Antibody Fv variants against holo-[acyl-carrier-protein] synthase

How can a binder complement a surface where positive charges, negative charges, nonpolar side chains and exposed backbone lie close together? This site on holo-[acyl-carrier-protein] synthase from Chlamydiota poses that problem across helices, strands and loops. All structures and effects on binding described here are computed, not measured.

Target sequence: MIRGLGIDIIEVARINKVLEGENGRSFLERVFTSTESDYCRRHRSSAKHFAGRWAAKEAIAKALGTGLREEINWTDIEILNDDQGKPYVILSGRLNQKFENPNIMISISHCDTHASAVAIWTT

Starting Fv: VH: QVQLVQSGAEVKKPGASVKVSCKAFGYTFTSHYIHWVRQAPGQGLEWVGWINPNNGNTKYAQKFQGRVTMTRDTSISTAYMELSRLRSDDTAVYYCARLIMGVSVGYKDVWGQGTMVTVSS VL: DIQMTQSPSSVSASVGDRVTIACRASQEIILYLNWYQQRPGKAPQLLIYAAEFLASGVPSRFSGSGSGTDFTLTINSLQPEDFATYYCQQIDRKPPTFGGGTKLEIK

Co-folded model of the target and the binder:
Amino acid sequence: MIRGLGIDIIEVARINKVLEGENGRSFLERVFTSTESDYCRRHRSSAKHFAGRWAAKEAIAKALGTGLREEINWTDIEILNDDQGKPYVILSGRLNQKFENPNIMISISHCDTHASAVAIWTT
Amino acid sequence: QVQLVQSGAEVKKPGASVKVSCKAFGYTFTSHYIHWVRQAPGQGLEWVGWINPNNGNTKYAQKFQGRVTMTRDTSISTAYMELSRLRSDDTAVYYCARLIMGVSVGYKDVWGQGTMVTVSS
Amino acid sequence: DIQMTQSPSSVSASVGDRVTIACRASQEIILYLNWYQQRPGKAPQLLIYAAEFLASGVPSRFSGSGSGTDFTLTINSLQPEDFATYYCQQIDRKPPTFGGGTKLEIK
């Protein structure tokens, strides 16, 4: 049963501008875990991968019926990849407790200009 | 076409309560938090709190904890802020708003027109 | 709570001038600093988000910068419609907090 659905889209250029700004390192540390950052930086087009994870976190918050900066923090949500390169979600202990270990499915897509993500909260 | 429309001005005596309404148009009401911000005459902006219309969860600024209650009625896409035990320094314009709380393509803040609440004896 | 301190509290300037408004946070914030413009009798409107990005429809004469605890709003070549009050807001740490405002008046 689907309990929630979220979608988001973000411009890659917006993320790239943040990463190139004087606060880029601090931004990475606040929004992404070190594992997430390490994964994204291994790609030539790292900005696309950061944008995808950013969009995924927004989408997950929406699917749970909450919002980043209101009830959820960025690092409460971690987007990792399995051995096949498929993205999957790890939630903080706080979120798992609050939502009773929710099953979250995601999909991420990007091109040169945009990244988008969808999140589905299932039982 | 997205807008927030607030109830009209109120005049209250000290010790009374006021309840301000905020009706949403042009978007899915439950998809965004509603923030409440007030502004005393000639003064700056002060955050009062937010409500999540989807589940009714709230957060209040510490200054207002115990005196403010935020609710919503999803059947009519309306949020409410009630402030009790009014004092003269609660005289302000009260705004409801959809604030920008992150970075996303196409996001735009939306503010109600404001509701003047005057507390005088 | 993070306290936001704006300076100056007011400034007089002429059309065509360049004006800089400062905002200081009581604790280090990373990125999520907004600037609002409020014209007399109107609700505030978002001008800049995430310290440096222009909101939709905002003219390029507006710019934002800063990091850590110190942030600035710059208006290049003031226009008559720019005479308003400006507020910074942090949303980096909960709860969101506003600066005290800077009133920009025509000289």

Binder residues carry HC (heavy chain) or LC (light chain), and unprefixed residues belong to the target. Numbering is sequential along each chain. Each design is built on, and compared with, the incumbent, the best design so far.

1. LC Ile30 in CDR-L1 rests against Ser26, Phe27 and Arg30, while LC Pro96 in CDR-L3 has no lasting target contact. What do LC I30L and LC P96W do together?

Result: The modelled interaction gets stronger, and both substitutions are carried forward. LC Leu30 retains only the Arg30 contact, and LC Trp96 reaches Glu70. Packing is lost between HC Met101 and Arg69 and between LC Ser67 and Glu22. The indole may fill spare room, but neither substitution can be credited separately.

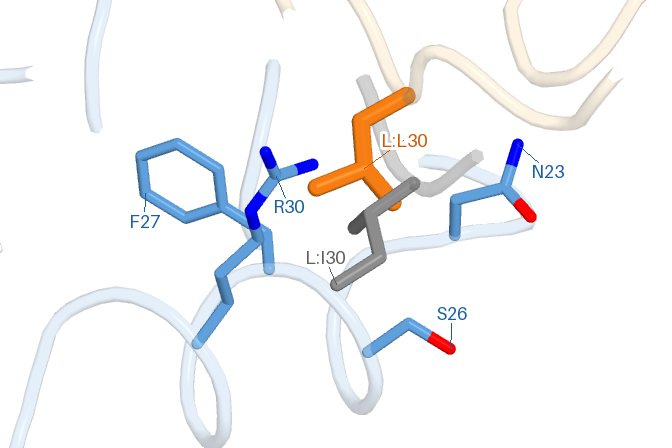
LC I30L with Asn23, Ser26, Phe27 and Arg30, showing the old side chain in gray, the new one in orange and target residues in blue. Only one of the repeated predictions is pictured each time, with dashes for its possible hydrogen bonds; the text counts only contacts that most of the models share.

2. LC Phe53 in CDR-L2 lies against Arg14, on a target helix. How does LC F53S fare?

Result: It is predicted to be highly advantageous, and this design becomes the incumbent. LC Ser53 hydrogen-bonds to Arg14. A small, neutral hydroxyl probably suits the guanidinium group here better than a bulky ring does.

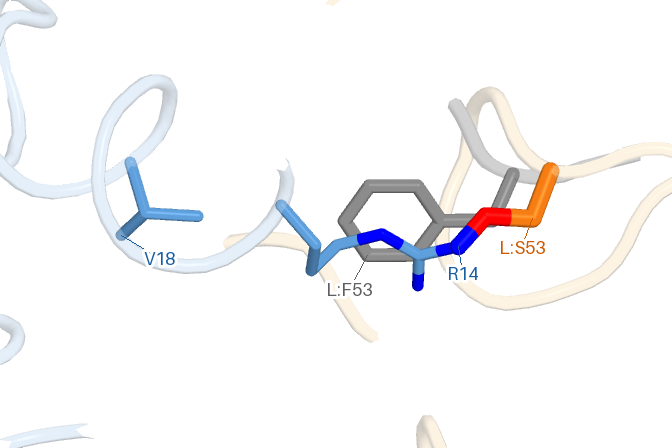
LC F53S with Arg14 and Val18.

3. HC Gly102 in CDR-H3 just grazes Glu58 and Arg69. What follows from HC G102P?

Result: The modelled interaction gets much weaker, so the incumbent stays. HC Pro102 makes no persistent contact. HC Val103 gains packing on Glu58, but the backbones of HC Met101 and LC Ile91 lose their hydrogen bonds to Arg69, and HC Tyr107 loses its bond to Lys62. Proline's ring restricts the backbone and probably distorts the loop.

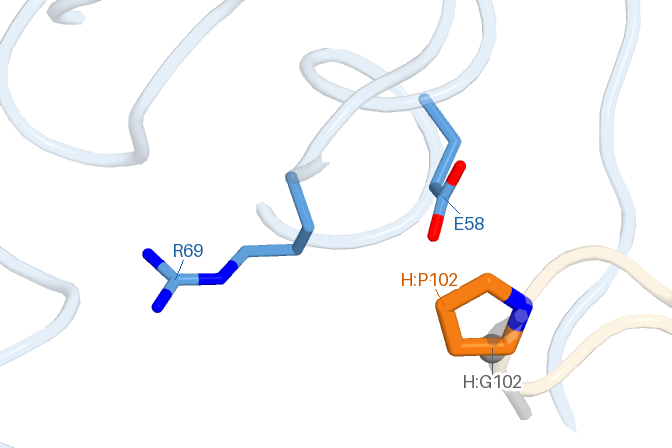
HC G102P with Glu58 and Arg69.

4. LC Leu31 in CDR-L1 makes a nonpolar contact with Val18. What is the effect of LC L31R?

Result: The substitution is predicted to be severely damaging and is dropped. LC Arg31 forms salt bridges with Asp8 and Glu58 but approaches the positive Arg14. The pose shifts, and despite some new contacts, HC Tyr33 and HC Asn52 lose their hydrogen bonds to the backbone of Gly67 and Gly65. Repulsion and displacement seem to outweigh the new ion pairs.

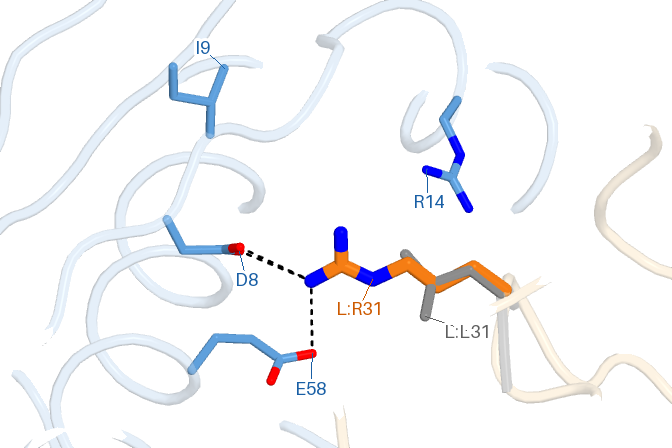
LC L31R with Asp8, Ile9, Arg14 and Glu58, the previous binder superimposed on the new pose.

5. HC Met101 in CDR-H3 lies against Glu70 and hydrogen-bonds to Arg69 through its own backbone. What happens with HC M101H?

Result: A strongly deleterious effect is predicted, and methionine stays. HC His101 keeps the Glu70 packing and adds a hydrogen bond there, but gives up the bond to Arg69. Polar contacts appear elsewhere, while the bonds to Gly65 and Gly67 disappear and HC Val103 leaves Trp54. A rigid ring may fit less easily than a flexible chain.

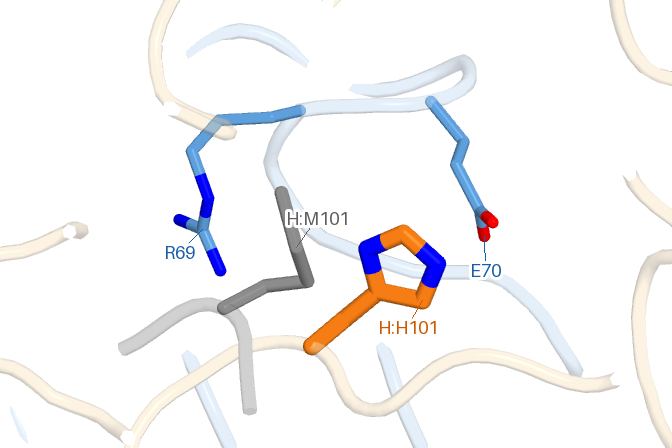
HC M101H with Arg69 and Glu70.

6. LC Ser53 in CDR-L2 hydrogen-bonds to Arg14. How does LC S53E compare?

Result: The modelled interaction gets far weaker, and serine is retained. LC Glu53 packs against Arg14 and forms a salt bridge with it, but also sits near the negative Glu11. HC Val103 loses Ile10, and HC Val105 loses its backbone pairing with Ile9. Repulsion from Glu11 may unsettle the hold on this strand.

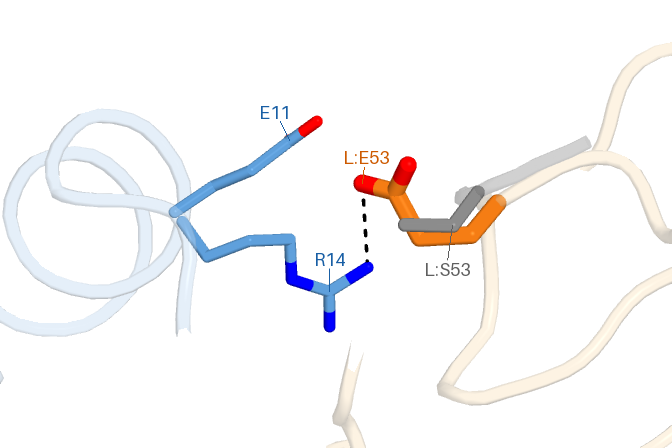
LC S53E with Glu11 and Arg14.

7. LC Tyr49 in the framework only brushes Arg14, and LC Asp92 in CDR-L3 forms a salt bridge with Arg30. What comes of combining LC Y49D and LC D92W?

Result: The pair is predicted to be very damaging, and neither is kept. LC Asp49 forms a salt bridge with Arg14, while LC Trp92 replaces the ion pair at Arg30 with packing. HC Val103 gains a backbone hydrogen bond to Arg14 but leaves Ile10. Losing the charge partner of Arg30 could be costly, though the two effects cannot be separated.

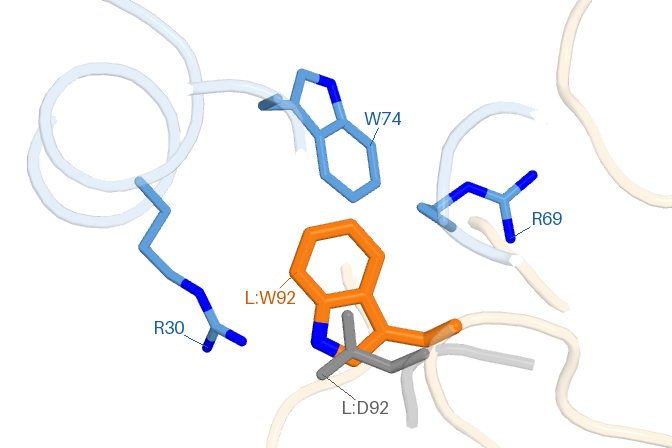
LC D92W with Arg30, Arg69 and Trp74.

8. HC Tyr107 in CDR-H3 hydrogen-bonds to Lys62. What does HC Y107L change?

Result: It is predicted to be neutral, and the incumbent keeps its tyrosine. HC Leu107 has no stable target contact. The lost bond apparently contributes little, perhaps because water satisfies the lysine about as well.

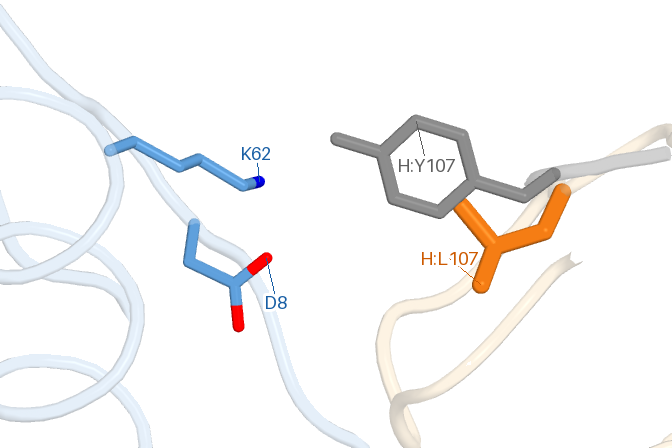
HC Y107L with Asp8 and Lys62.

9. HC Gly102 in CDR-H3 makes only glancing contact with Glu58 and Arg69. How does HC G102S fare?

Result: Serine is predicted to be beneficial and joins the incumbent. HC Ser102 touches the same residues just as lightly, so the contacts do not explain the gain. It may steady the loop without the severe backbone restriction of proline.

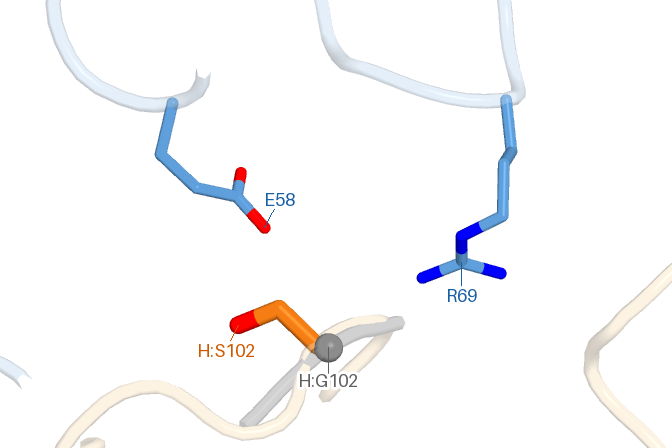
HC G102S with Glu58 and Arg69.

10. HC Asn52 in CDR-H2 hydrogen-bonds to Glu71 and to the backbone of Gly65. What is the effect of HC N52L?

Result: With leucine the modelled interaction gets much weaker, so asparagine remains. HC Leu52 makes neither bond and scarcely reaches Glu71. HC Asn55 also loses its bond to Glu71, although HC His35 gains one to Glu70. The amide probably supports a polar network that a hydrocarbon of similar size cannot.

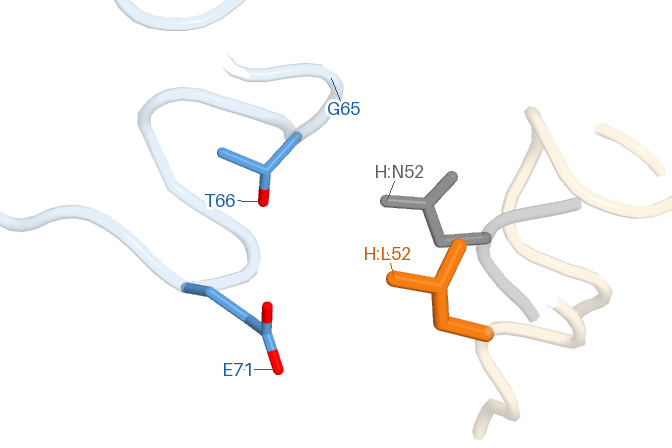
HC N52L with Gly65, Thr66 and Glu71.

11. HC Tyr33 in CDR-H1 lies against Thr66, Glu70 and Glu71, and hydrogen-bonds to Glu71 and the Gly67 backbone. What happens with HC Y33H?

Result: It is predicted to be highly deleterious and is set aside. HC His33 preserves the packing and the Glu71 bond but not the bond to Gly67. Despite gains elsewhere, HC Asn52 loses Gly65, HC Asn55 loses Glu71 and LC Leu31 loses Val18. The shorter side chain may force the interface to readjust.

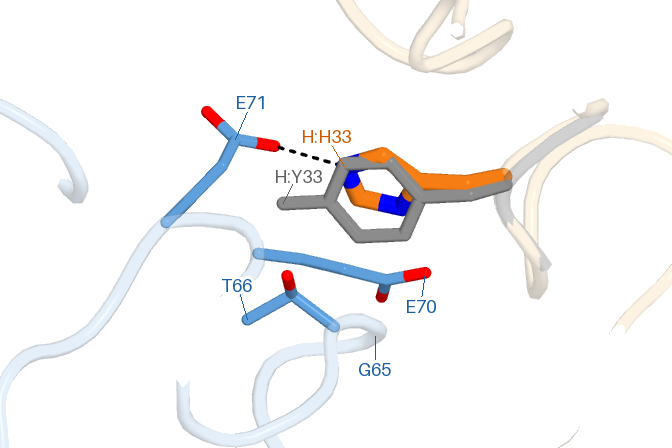
HC Y33H with Gly65, Thr66, Glu70 and Glu71, the previous binder superimposed on the new pose.

12. HC Tyr33 combines ring packing on this target loop with hydrogen bonds to Gly67 and Glu71. How does HC Y33F compare with the incumbent?

Result: The modelled interaction gets weaker, and tyrosine stays. HC Phe33 still lies against Thr66, Glu70 and Glu71 but makes neither hydrogen bond, suggesting that the hydroxyl matters. The penalty is smaller than with histidine, perhaps because the phenyl ring better preserves the fit.

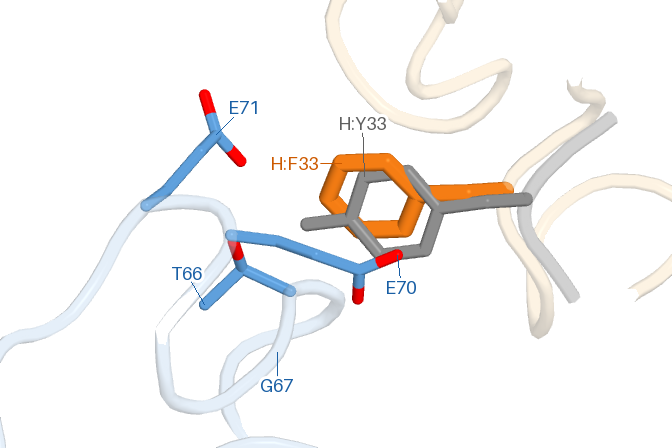
HC Y33F with Thr66, Gly67, Glu70 and Glu71.

13. LC Glu52 in CDR-L2 rests against Lys17 and forms a salt bridge with it. What follows from LC E52D?

Result: The change is predicted to be severely damaging, leaving the incumbent in place. LC Asp52 holds no steady target contact, though HC Val103 gains packing on Arg14. Aspartate has the same charge but is one methylene shorter, and probably cannot reach the lysine.

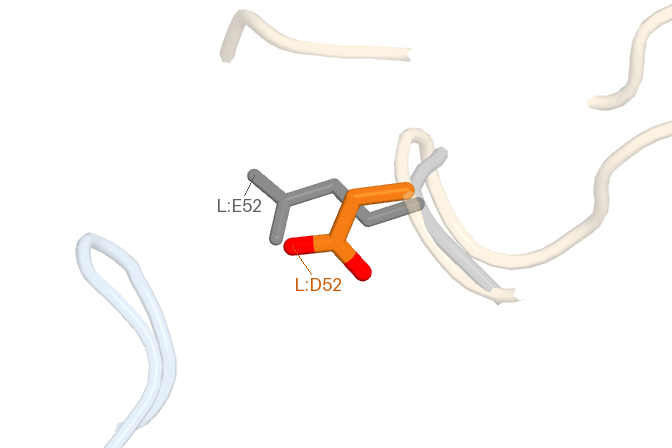
LC E52D, with the previous binder superimposed on the new pose.

14. HC Tyr33 contacts Thr66, Gly67, Glu70 and Glu71, while LC Tyr32 in CDR-L1 lies against Arg69. What do HC Y33F and LC Y32K do together?

Result: The modelled interaction gets far weaker, and neither substitution is adopted. The binder cannot be placed reliably, so no new contacts can be described. Because HC Y33F alone costs less, LC Y32K probably adds to the harm, possibly by putting a positive charge beside Arg69.

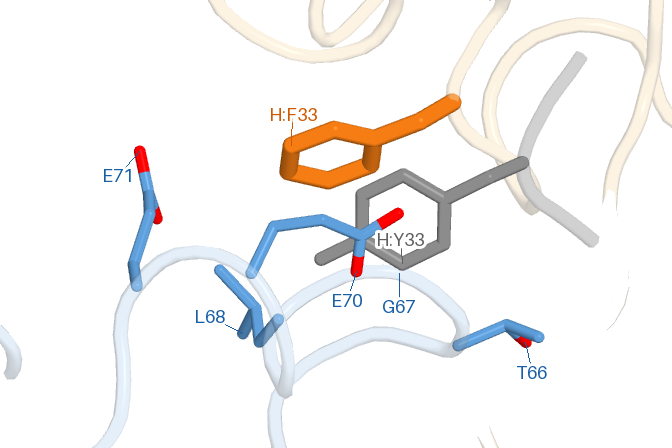
HC Y33F with Thr66, Gly67, Leu68, Glu70 and Glu71.

The best overall is design 9, which carries LC I30L, LC F53S, LC P96W and HC G102S. Its modelled interaction is much stronger than that of the starting Fv, and its interface is predicted with confidence.

Final Fv: VH: QVQLVQSGAEVKKPGASVKVSCKAFGYTFTSHYIHWVRQAPGQGLEWVGWINPNNGNTKYAQKFQGRVTMTRDTSISTAYMELSRLRSDDTAVYYCARLIMSVSVGYKDVWGQGTMVTVSS VL: DIQMTQSPSSVSASVGDRVTIACRASQEILLYLNWYQQRPGKAPQLLIYAAESLASGVPSRFSGSGSGTDFTLTINSLQPEDFATYYCQQIDRKPWTFGGGTKLEIK

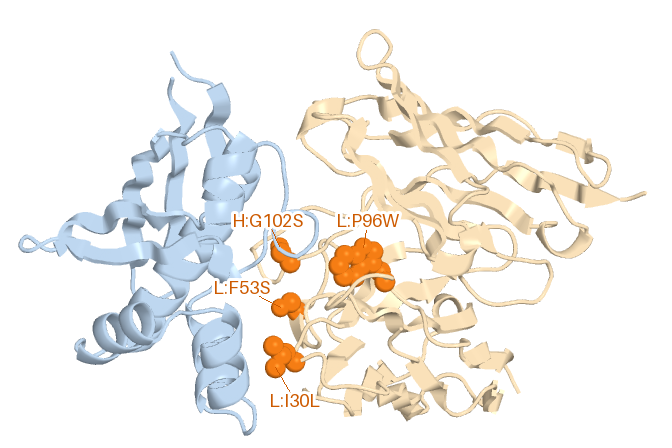
The final complex, with the target in pale blue, the binder in pale orange and side chains that differ from the start as orange spheres.

At the target loop from Gly65 to Glu71, the predictions favor aromatic packing combined with well-placed hydrogen bonds. That means tyrosine at HC 33 and asparagine at HC 52, with HC Trp50, HC Asn55 and HC Asn57 also engaging Glu71. Methionine is preferred to histidine at HC 101, and LC Tyr32 and LC Trp96 both lie against Arg69 in the final model. In CDR-H3, serine is favored at HC 102, HC Val103 and HC Val105 cover the strand at Ile9 and Ile10, and leucine is tolerated at HC 107.

Along the target helices, the predictions favor a small, neutral polar residue at LC 53 for Arg14, the full reach of glutamate at LC 52 for Lys17, and leucine at LC 31 for Val18. Support for LC Leu30, LC Asp92 and LC Trp96 comes only from paired substitutions. The predictions disfavor proline at HC 102, shortened or nonpolar replacements for the key polar side chains, and new charges that gain a salt bridge while landing beside a like charge.